Changing side chains in a minibinder against UPF0102 protein FD164_701

The target was UPF0102 protein FD164_701 from Nitrospirota, or possibly one domain of it.

Target sequence: MTTVSFGARAEDAAAELLSQKGYTILHRNYRAPYGEADIIARDGQMLVIVEVKARSSAQFGQPFEAVTSKKQEKLRKVALGYMKQHGGECPVRFDIVSIVARQGALSLEHIEHAF

Starting minibinder sequence: MRIAFRPEDDRLVVVRRGDGRWREVALRDPRLNRAVLERIAAAVREILARRGADADPDSYAVRLVFPESDPDSLFLQAKDADGNSIGLRELSLR

Backbone model:
Amino acid sequence: MTTVSFGARAEDAAAELLSQKGYTILHRNYRAPYGEADIIARDGQMLVIVEVKARSSAQFGQPFEAVTSKKQEKLRKVALGYMKQHGGECPVRFDIVSIVARQGALSLEHIEHAF
Amino acid sequence: MRIAFRPEDDRLVVVRRGDGRWREVALRDPRLNRAVLERIAAAVREILARRGADADPDSYAVRLVFPESDPDSLFLQAKDADGNSIGLRELSLR
């Protein structure tokens, strides 16, 4: 049996949540020279760059810790580069999906417009 | 919020939707000279034009971010009155 890490379970759960909300998942684990994004999705005409954060149960319910300035910069470059390669400029949103594992269950919080 | 250019001060003024009042943003960064401010205004105008009827030209916000890794660049992120991003641009400071 292949063991799936908590991080991989978290990313799968995030993608499922977004799909259930009607987003189209365009890429998972997108990598480019200027940075990487956990999920790139589309909500209508909106390009949505999603950072997935797995958190311990002790942090559940706390205000979301900001994605670092350095990571935000990389994600903005990912969005800009993606748009250049895939059809030009469009609205862009940066979201976080926070995922906490408690006693074998996953609890998800989707923060739209995180930055 | 929206950007307005105050000729006497060369400042960006941001007005939040809901209160209708101009909210002054003290953008006293020497990198925000008149040429750069004009590029910002042009970029905002282009973003709003691409959105067409889906954008309220009197109700938007602009966020300016100076990336640490590229001192000659400026990220411009525009949002509508509901906080949804409506555009992202990278502008030259040079």

All structures and binding outcomes here are predictions from modelled interfaces, not measurements.

The first design changed binder loop residue E68->Q, and predicted affinity decreased relative to the parent, meaning the best design so far. E68 had formed a backbone hydrogen bond with target E73. Glutamine removes the charge but could in principle keep that bond, so the contact does not explain the loss. The variant could not be placed reliably on the target, and the starting sequence remained the parent.

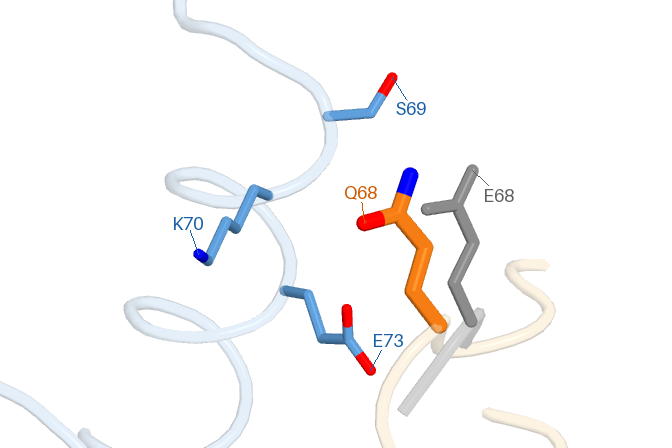
E68->Q laid onto the parent's pose near target S69, K70 and E73, with the old side chain gray, the new one orange and target residues blue. These views use one predicted model apiece and draw its polar contacts as dashes; some don't hold up in repeat predictions, and the text doesn't count them.

Combining F75->Q and L88->E in the binder's second and third strands was computed to be unfavorable. F75 had rested against target E73, R76, K77 and L80, and L88 against target L80 and F94. No dependable binding mode emerged. Polar side chains probably suit this partly hydrophobic surface poorly, though either change could have been responsible.

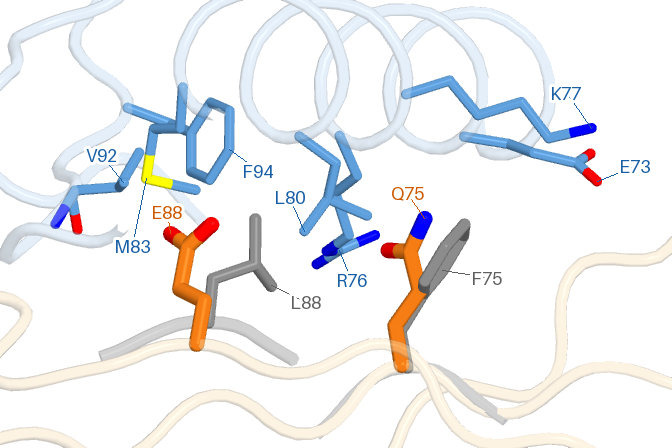
F75->Q and L88->E laid onto the parent's pose, near target residues including R76, L80 and F94.

With the binder strand changes R63->W and Q77->Y, predicted affinity decreased. R63 had sat near the like charge of target R76, while Q77 hydrogen-bonded to that arginine. Removing the repulsion might have helped, but two large aromatic rings may have crowded the site. The modelled complex was too uncertain to tell.

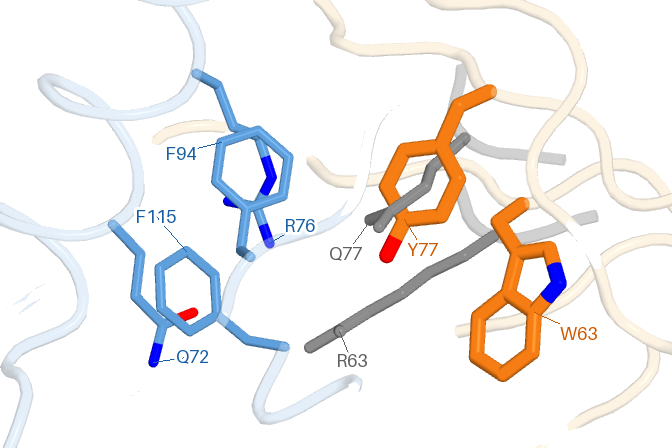
R63->W and Q77->Y with target Q72, R76, F94 and F115.

The next design, R63->E with E90->F, was also computed to be unfavorable. In principle, glutamate at binder position 63 could attract target R76, and phenylalanine could extend the faint contact of E90, in the third strand, with target L80. Without a trustworthy pose, neither interaction could be confirmed.

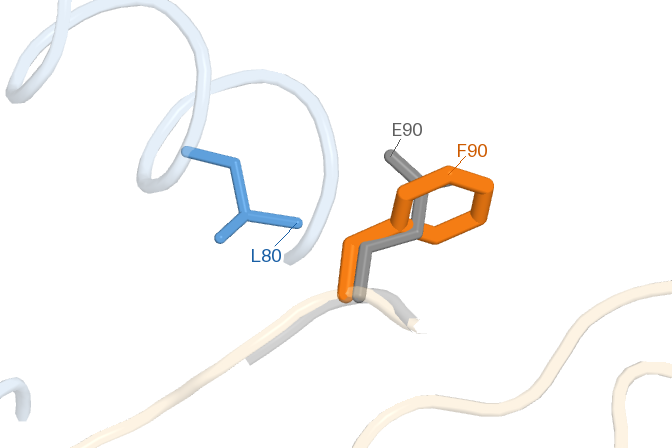
E90->F laid onto the parent's pose beside target L80.

Pairing R50->E in the binder's first helix with S85->G in its third strand left predicted affinity about the same. The salt bridge from R50 to target E89 disappeared. The hydrogen bond from S85 to the backbone of target V92 gave way to glancing contacts with target M46, P91, V92 and H113. Meanwhile, binder L88 gained packing against target M83. Either the lost bonds mattered little or the effects offset each other, and the parent was retained.

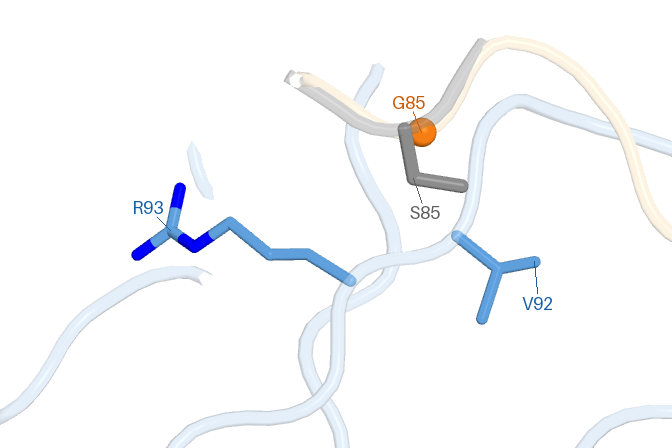
S85->G beside target V92 and R93.

The single change R51->Y, in the binder's first helix, increased predicted affinity. R51 had only grazed target P91, and the tyrosine made no consistent target contact, so the contacts do not account for the gain. This design became the parent.

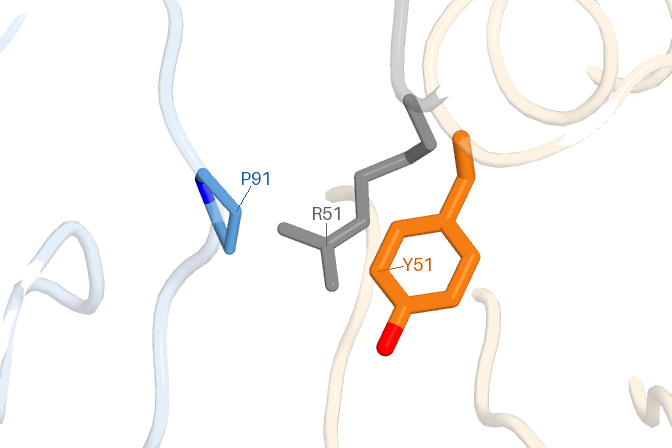
R51->Y near target P91.

Changing binder loop residue V13->D caused a large decrease in predicted affinity. The valine had no persistent contact with the target, yet the variant lacked a reliable pose. Nothing at the interface explained this result, and the Y51 parent stayed.

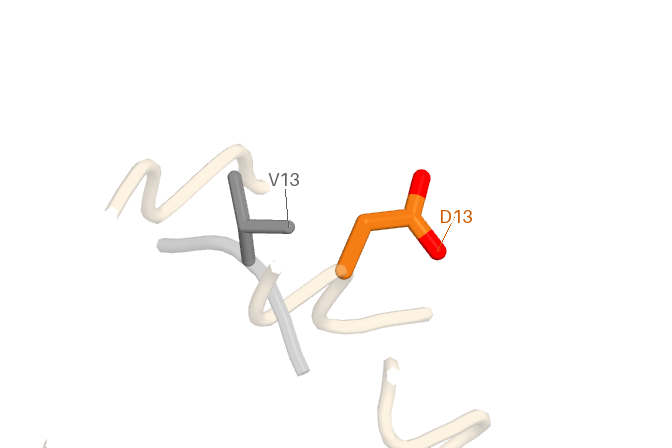
V13->D laid onto the parent's pose, with no target residue close enough to draw.

Together, E68->P and E90->D were computed to be strongly unfavorable, and the binder's placement became uncertain. Binder E68 had made the backbone hydrogen bond to target E73, whereas E90 had only brushed target L80. Proline restricts the backbone and lacks an amide hydrogen, so it may have disturbed the loop, but its effect was not separated from that of the shorter acid at position 90.

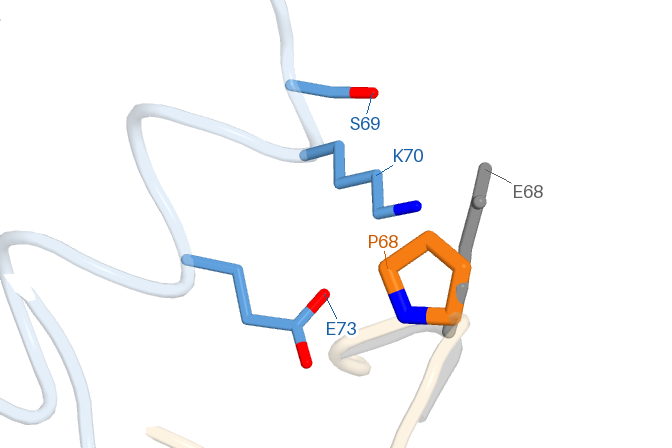
E68->P near target S69, K70 and E73.

Predicted affinity fell sharply with N84->R in the binder's third strand. The asparagine had both packed against and hydrogen-bonded to target H113, and the arginine variant had no credible docked arrangement. A long, charged side chain may be unable to reproduce the short polar contact made by a compact amide.

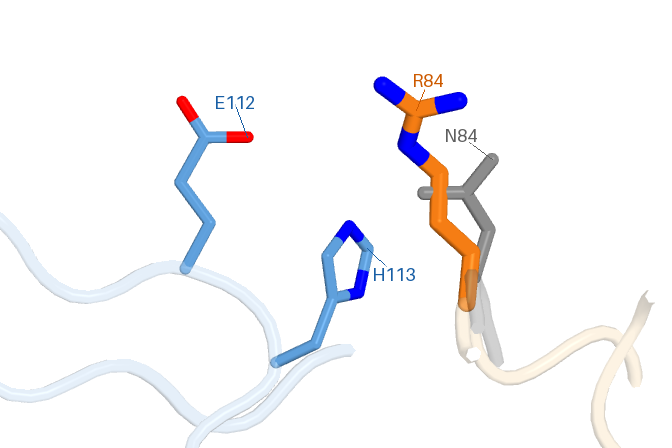
N84->R laid onto the parent's pose near target E112 and H113.

The combination of F75->V and L88->Y produced a large decrease in predicted affinity. In this parent, binder F75 lay along the target helix from E73 to L80, and binder L88 contacted target R76, L80 and F94. The new complex was not reliably modelled. Valine may have covered too little surface, or tyrosine may have needed too much room, suggesting that shape matters here alongside hydrophobicity.

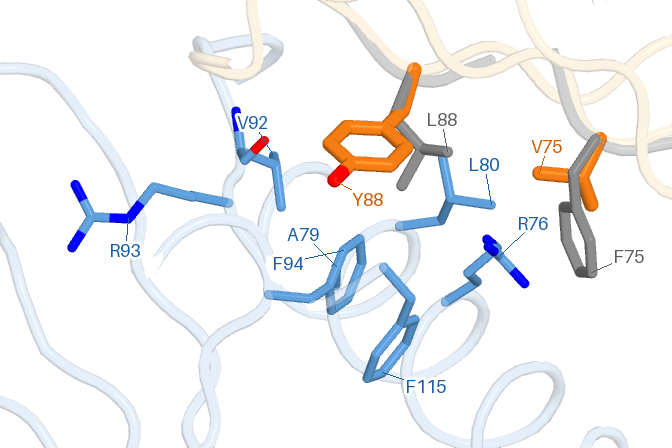
F75->V and L88->Y laid onto the parent's pose, near target residues including R76, L80 and F94.

A design carrying E68->Y and R89->K was computed to be much less favorable than the parent. Besides altering the binder loop bonded to target E73, it replaced the third-strand arginine that packed against target E89 and formed a salt bridge with it. Lysine keeps the charge but has less reach and no flat guanidinium group. With no convincing pose, the loss could not be assigned to either change.

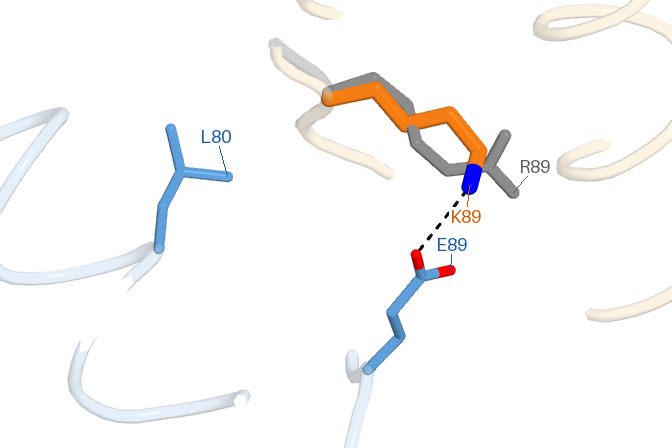
R89->K near target L80 and E89.

When F75->A was combined with Q77->Y in the binder's second strand, predicted affinity dropped steeply and no well-defined binding mode remained. Alanine removed the ring that had covered the target helix, and tyrosine replaced the amide bonded to target R76. Losing either interaction could plausibly have loosened this part of the interface.

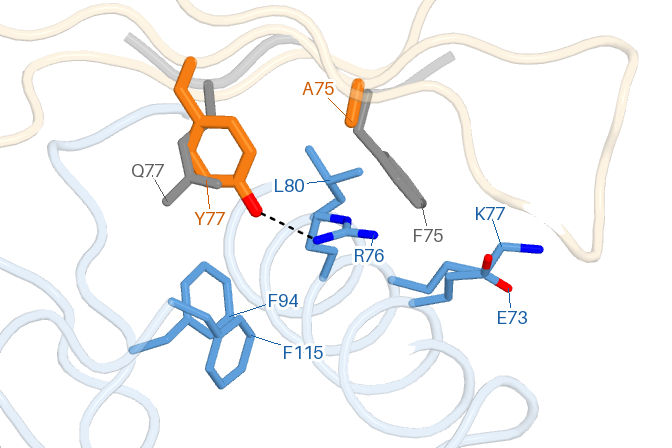
F75->A and Q77->Y near target residues including E73, R76, K77 and L80.

Next came V13->D with S85->I, and predicted affinity increased greatly. Binder D13, like the valine, made no lasting target contact. Where S85 had hydrogen-bonded to the backbone of target V92, I85 formed a backbone-to-backbone bond with it and packed against target V92 and F94. Binder N84 gained packing on target M46, while binder L88 lost its contacts with target R76 and F94.

Because V13->D alone had been strongly unfavorable in the same parent, the gain pointed to I85, at least alongside D13. Isoleucine favors strand conformations and may have helped the two backbones pair while covering hydrophobic surface. Both changes passed into the new parent.

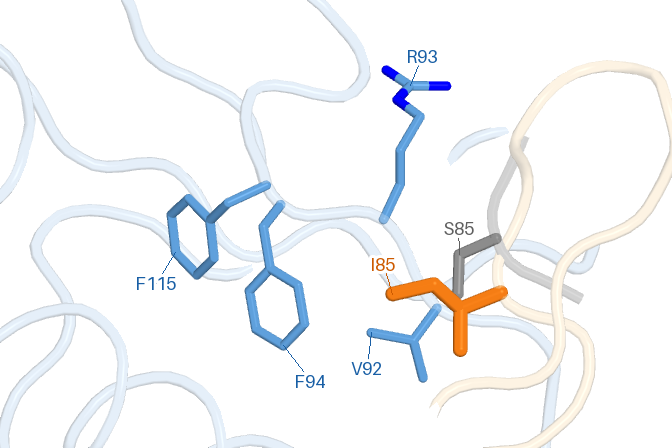
S85->I with target V92, R93, F94 and F115.

Adding D70->E and N84->R to this parent decreased predicted affinity. In the binder loop, D70 had lacked a stable contact, whereas the longer E70 reached target K77 to form a salt bridge. However, binder E68 now lay near the like charge of target E73, and R84 kept the packing on target M46 but lost the hydrogen bond to target H113. That loss fit the earlier result for N84->R alone, and neither change was kept.

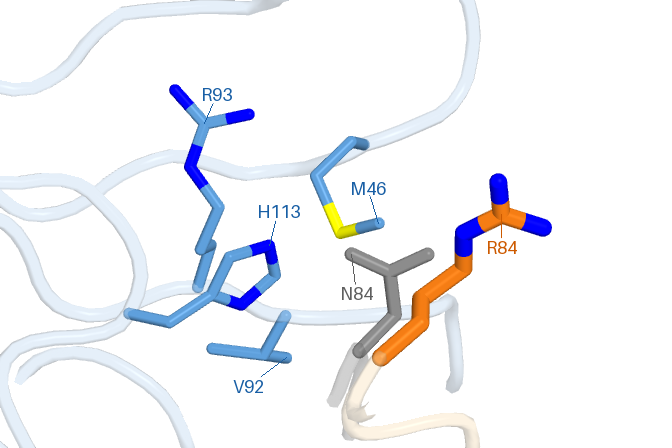
N84->R with target M46, V92, R93 and H113.

The pair Y51->F and Q77->E was computed to be favorable. Binder Y51 had by now made light contact with target C90 and P91, while F51, lacking the hydroxyl, packed against target E89, C90 and P91. Binder E77 turned the hydrogen bond with target R76 into a salt bridge. Packing was lost between binder R50 and target E89, and between binder I85 and target V92. Closer ring contact and complementary charge could each have contributed, and this design became the parent.

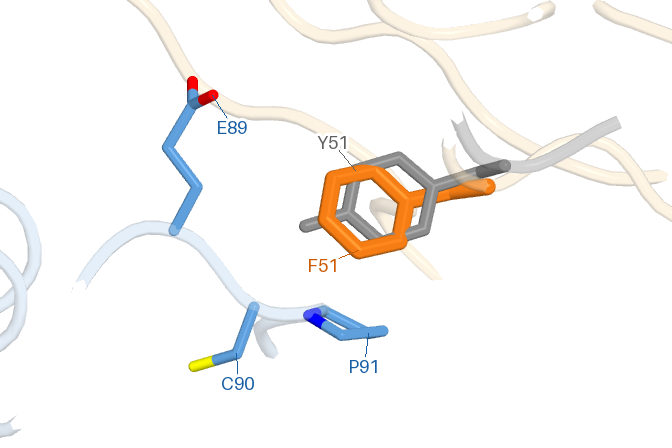
Y51->F beside target E89, C90 and P91.

Introducing E68->Y and N84->W led to a large decrease in predicted affinity. Binder Y68 kept the backbone bond to target E73 but lost the hydrogen bond that E68 made to target S69 in this parent. Binder W84 packed against target M46, R93 and H113 but gave up the hydrogen bond to H113. The binder's own S69 gained a bond to target K77. Broader packing apparently did not compensate for the lost polar contacts, though the two changes could not be disentangled.

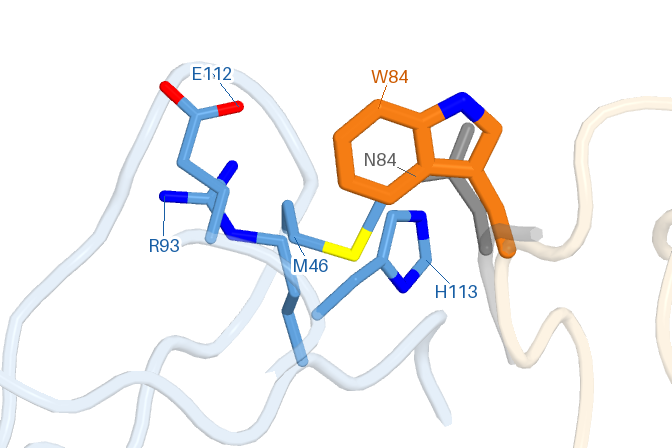
N84->W with target M46, R93, E112 and H113.

With V65->I and E90->Q, predicted affinity was essentially unchanged. In the binder's first strand, isoleucine packed against target R76 as valine had. Binder E90 had skimmed target K77 and L80, and Q90 skimmed only L80. New hydrogen bonds from binder R11 to target Q72 and from binder S69 to target K77 brought no net computed benefit, so the parent stayed.

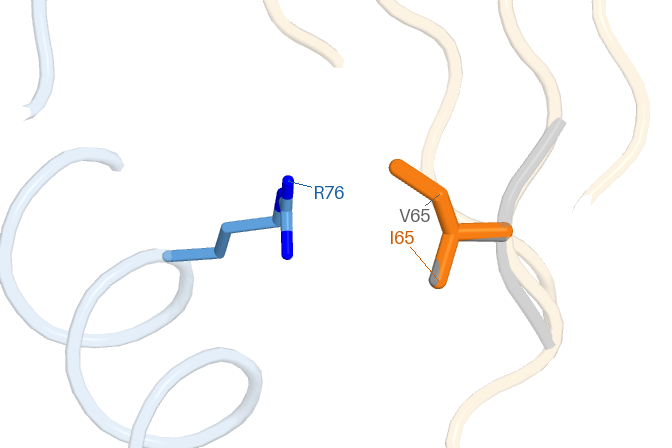
V65->I beside target R76.

The binder loop changes S69->I and D82->E were computed to be roughly neutral. I69 kept the backbone bond to target E73 and traded serine's side-chain bond for packing against target K70, E73 and K74. E82, like D82, hardly contacted target H113. Elsewhere, binder D70 gained packing and a salt bridge with target K77, and binder I85 regained target V92. Binder V65 lost contact with target R76, and binder E68 lost its bond to target S69. These shifts seemed to balance, and the changes were not kept.

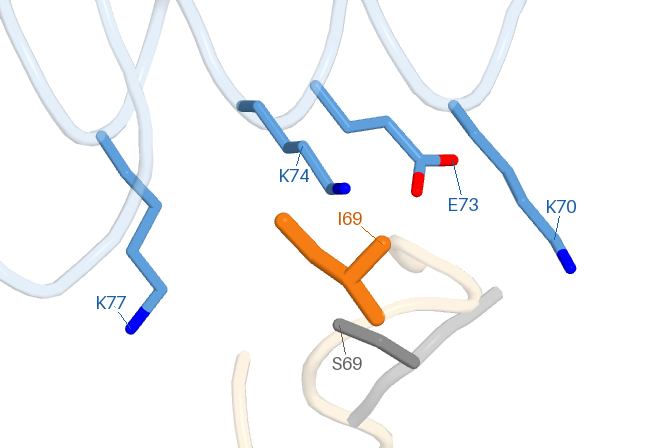
S69->I with target K70, E73, K74 and K77.

The best design overall carried V13->D, R51->F, Q77->E and S85->I. Its predicted affinity was far higher than that of the starting sequence, and its interface was modelled with confidence.

Final minibinder sequence: MRIAFRPEDDRLDVVRRGDGRWREVALRDPRLNRAVLERIAAAVREILARFGADADPDSYAVRLVFPESDPDSLFLEAKDADGNIIGLRELSLR

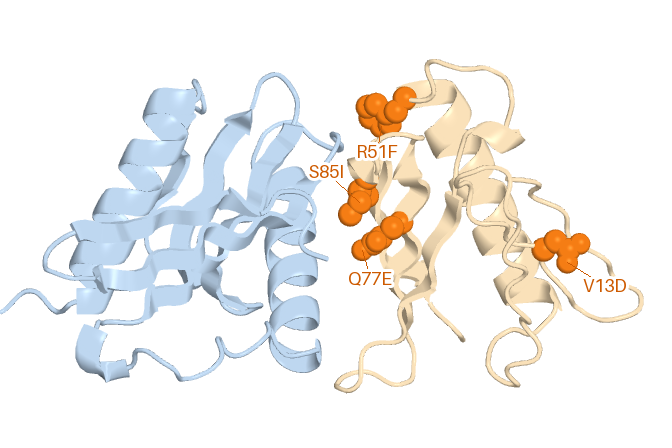
The whole final complex, with the target pale blue, the binder pale orange and side chains that differ from the start shown as orange spheres.

Against this target, the predictions favored a binder that engaged both the helix bearing E73, R76, K77 and L80 and the strand bearing V92 and F94. On the binder, that meant a strand-forming hydrophobic residue, I85, pairing with target V92 and packing on F94, together with aromatic F75 and aliphatic L88 against the helix. Binder F51 covered the target loop from E89 to P91. The favored polar groups were an acid at binder position 77 for target R76, a small amide at 84 for target H113, and glutamate at 68 in the loop beside target S69 and E73. Binder R50 and R89 paired with target E89, though R50 appeared less essential.

The predictions argued against bulky residues at binder position 84 and against replacing E68. Designs that shrank F75, made L88 charged or aromatic, or put tyrosine at 77 were also disfavored, although those changes were only tested in pairs. Replacing binder R63 did not help in either pairing, despite its like charge near target R76. Modest changes at binder positions 65, 69, 82 and 90 could be tolerated, but extra contacts alone did not ensure higher predicted affinity.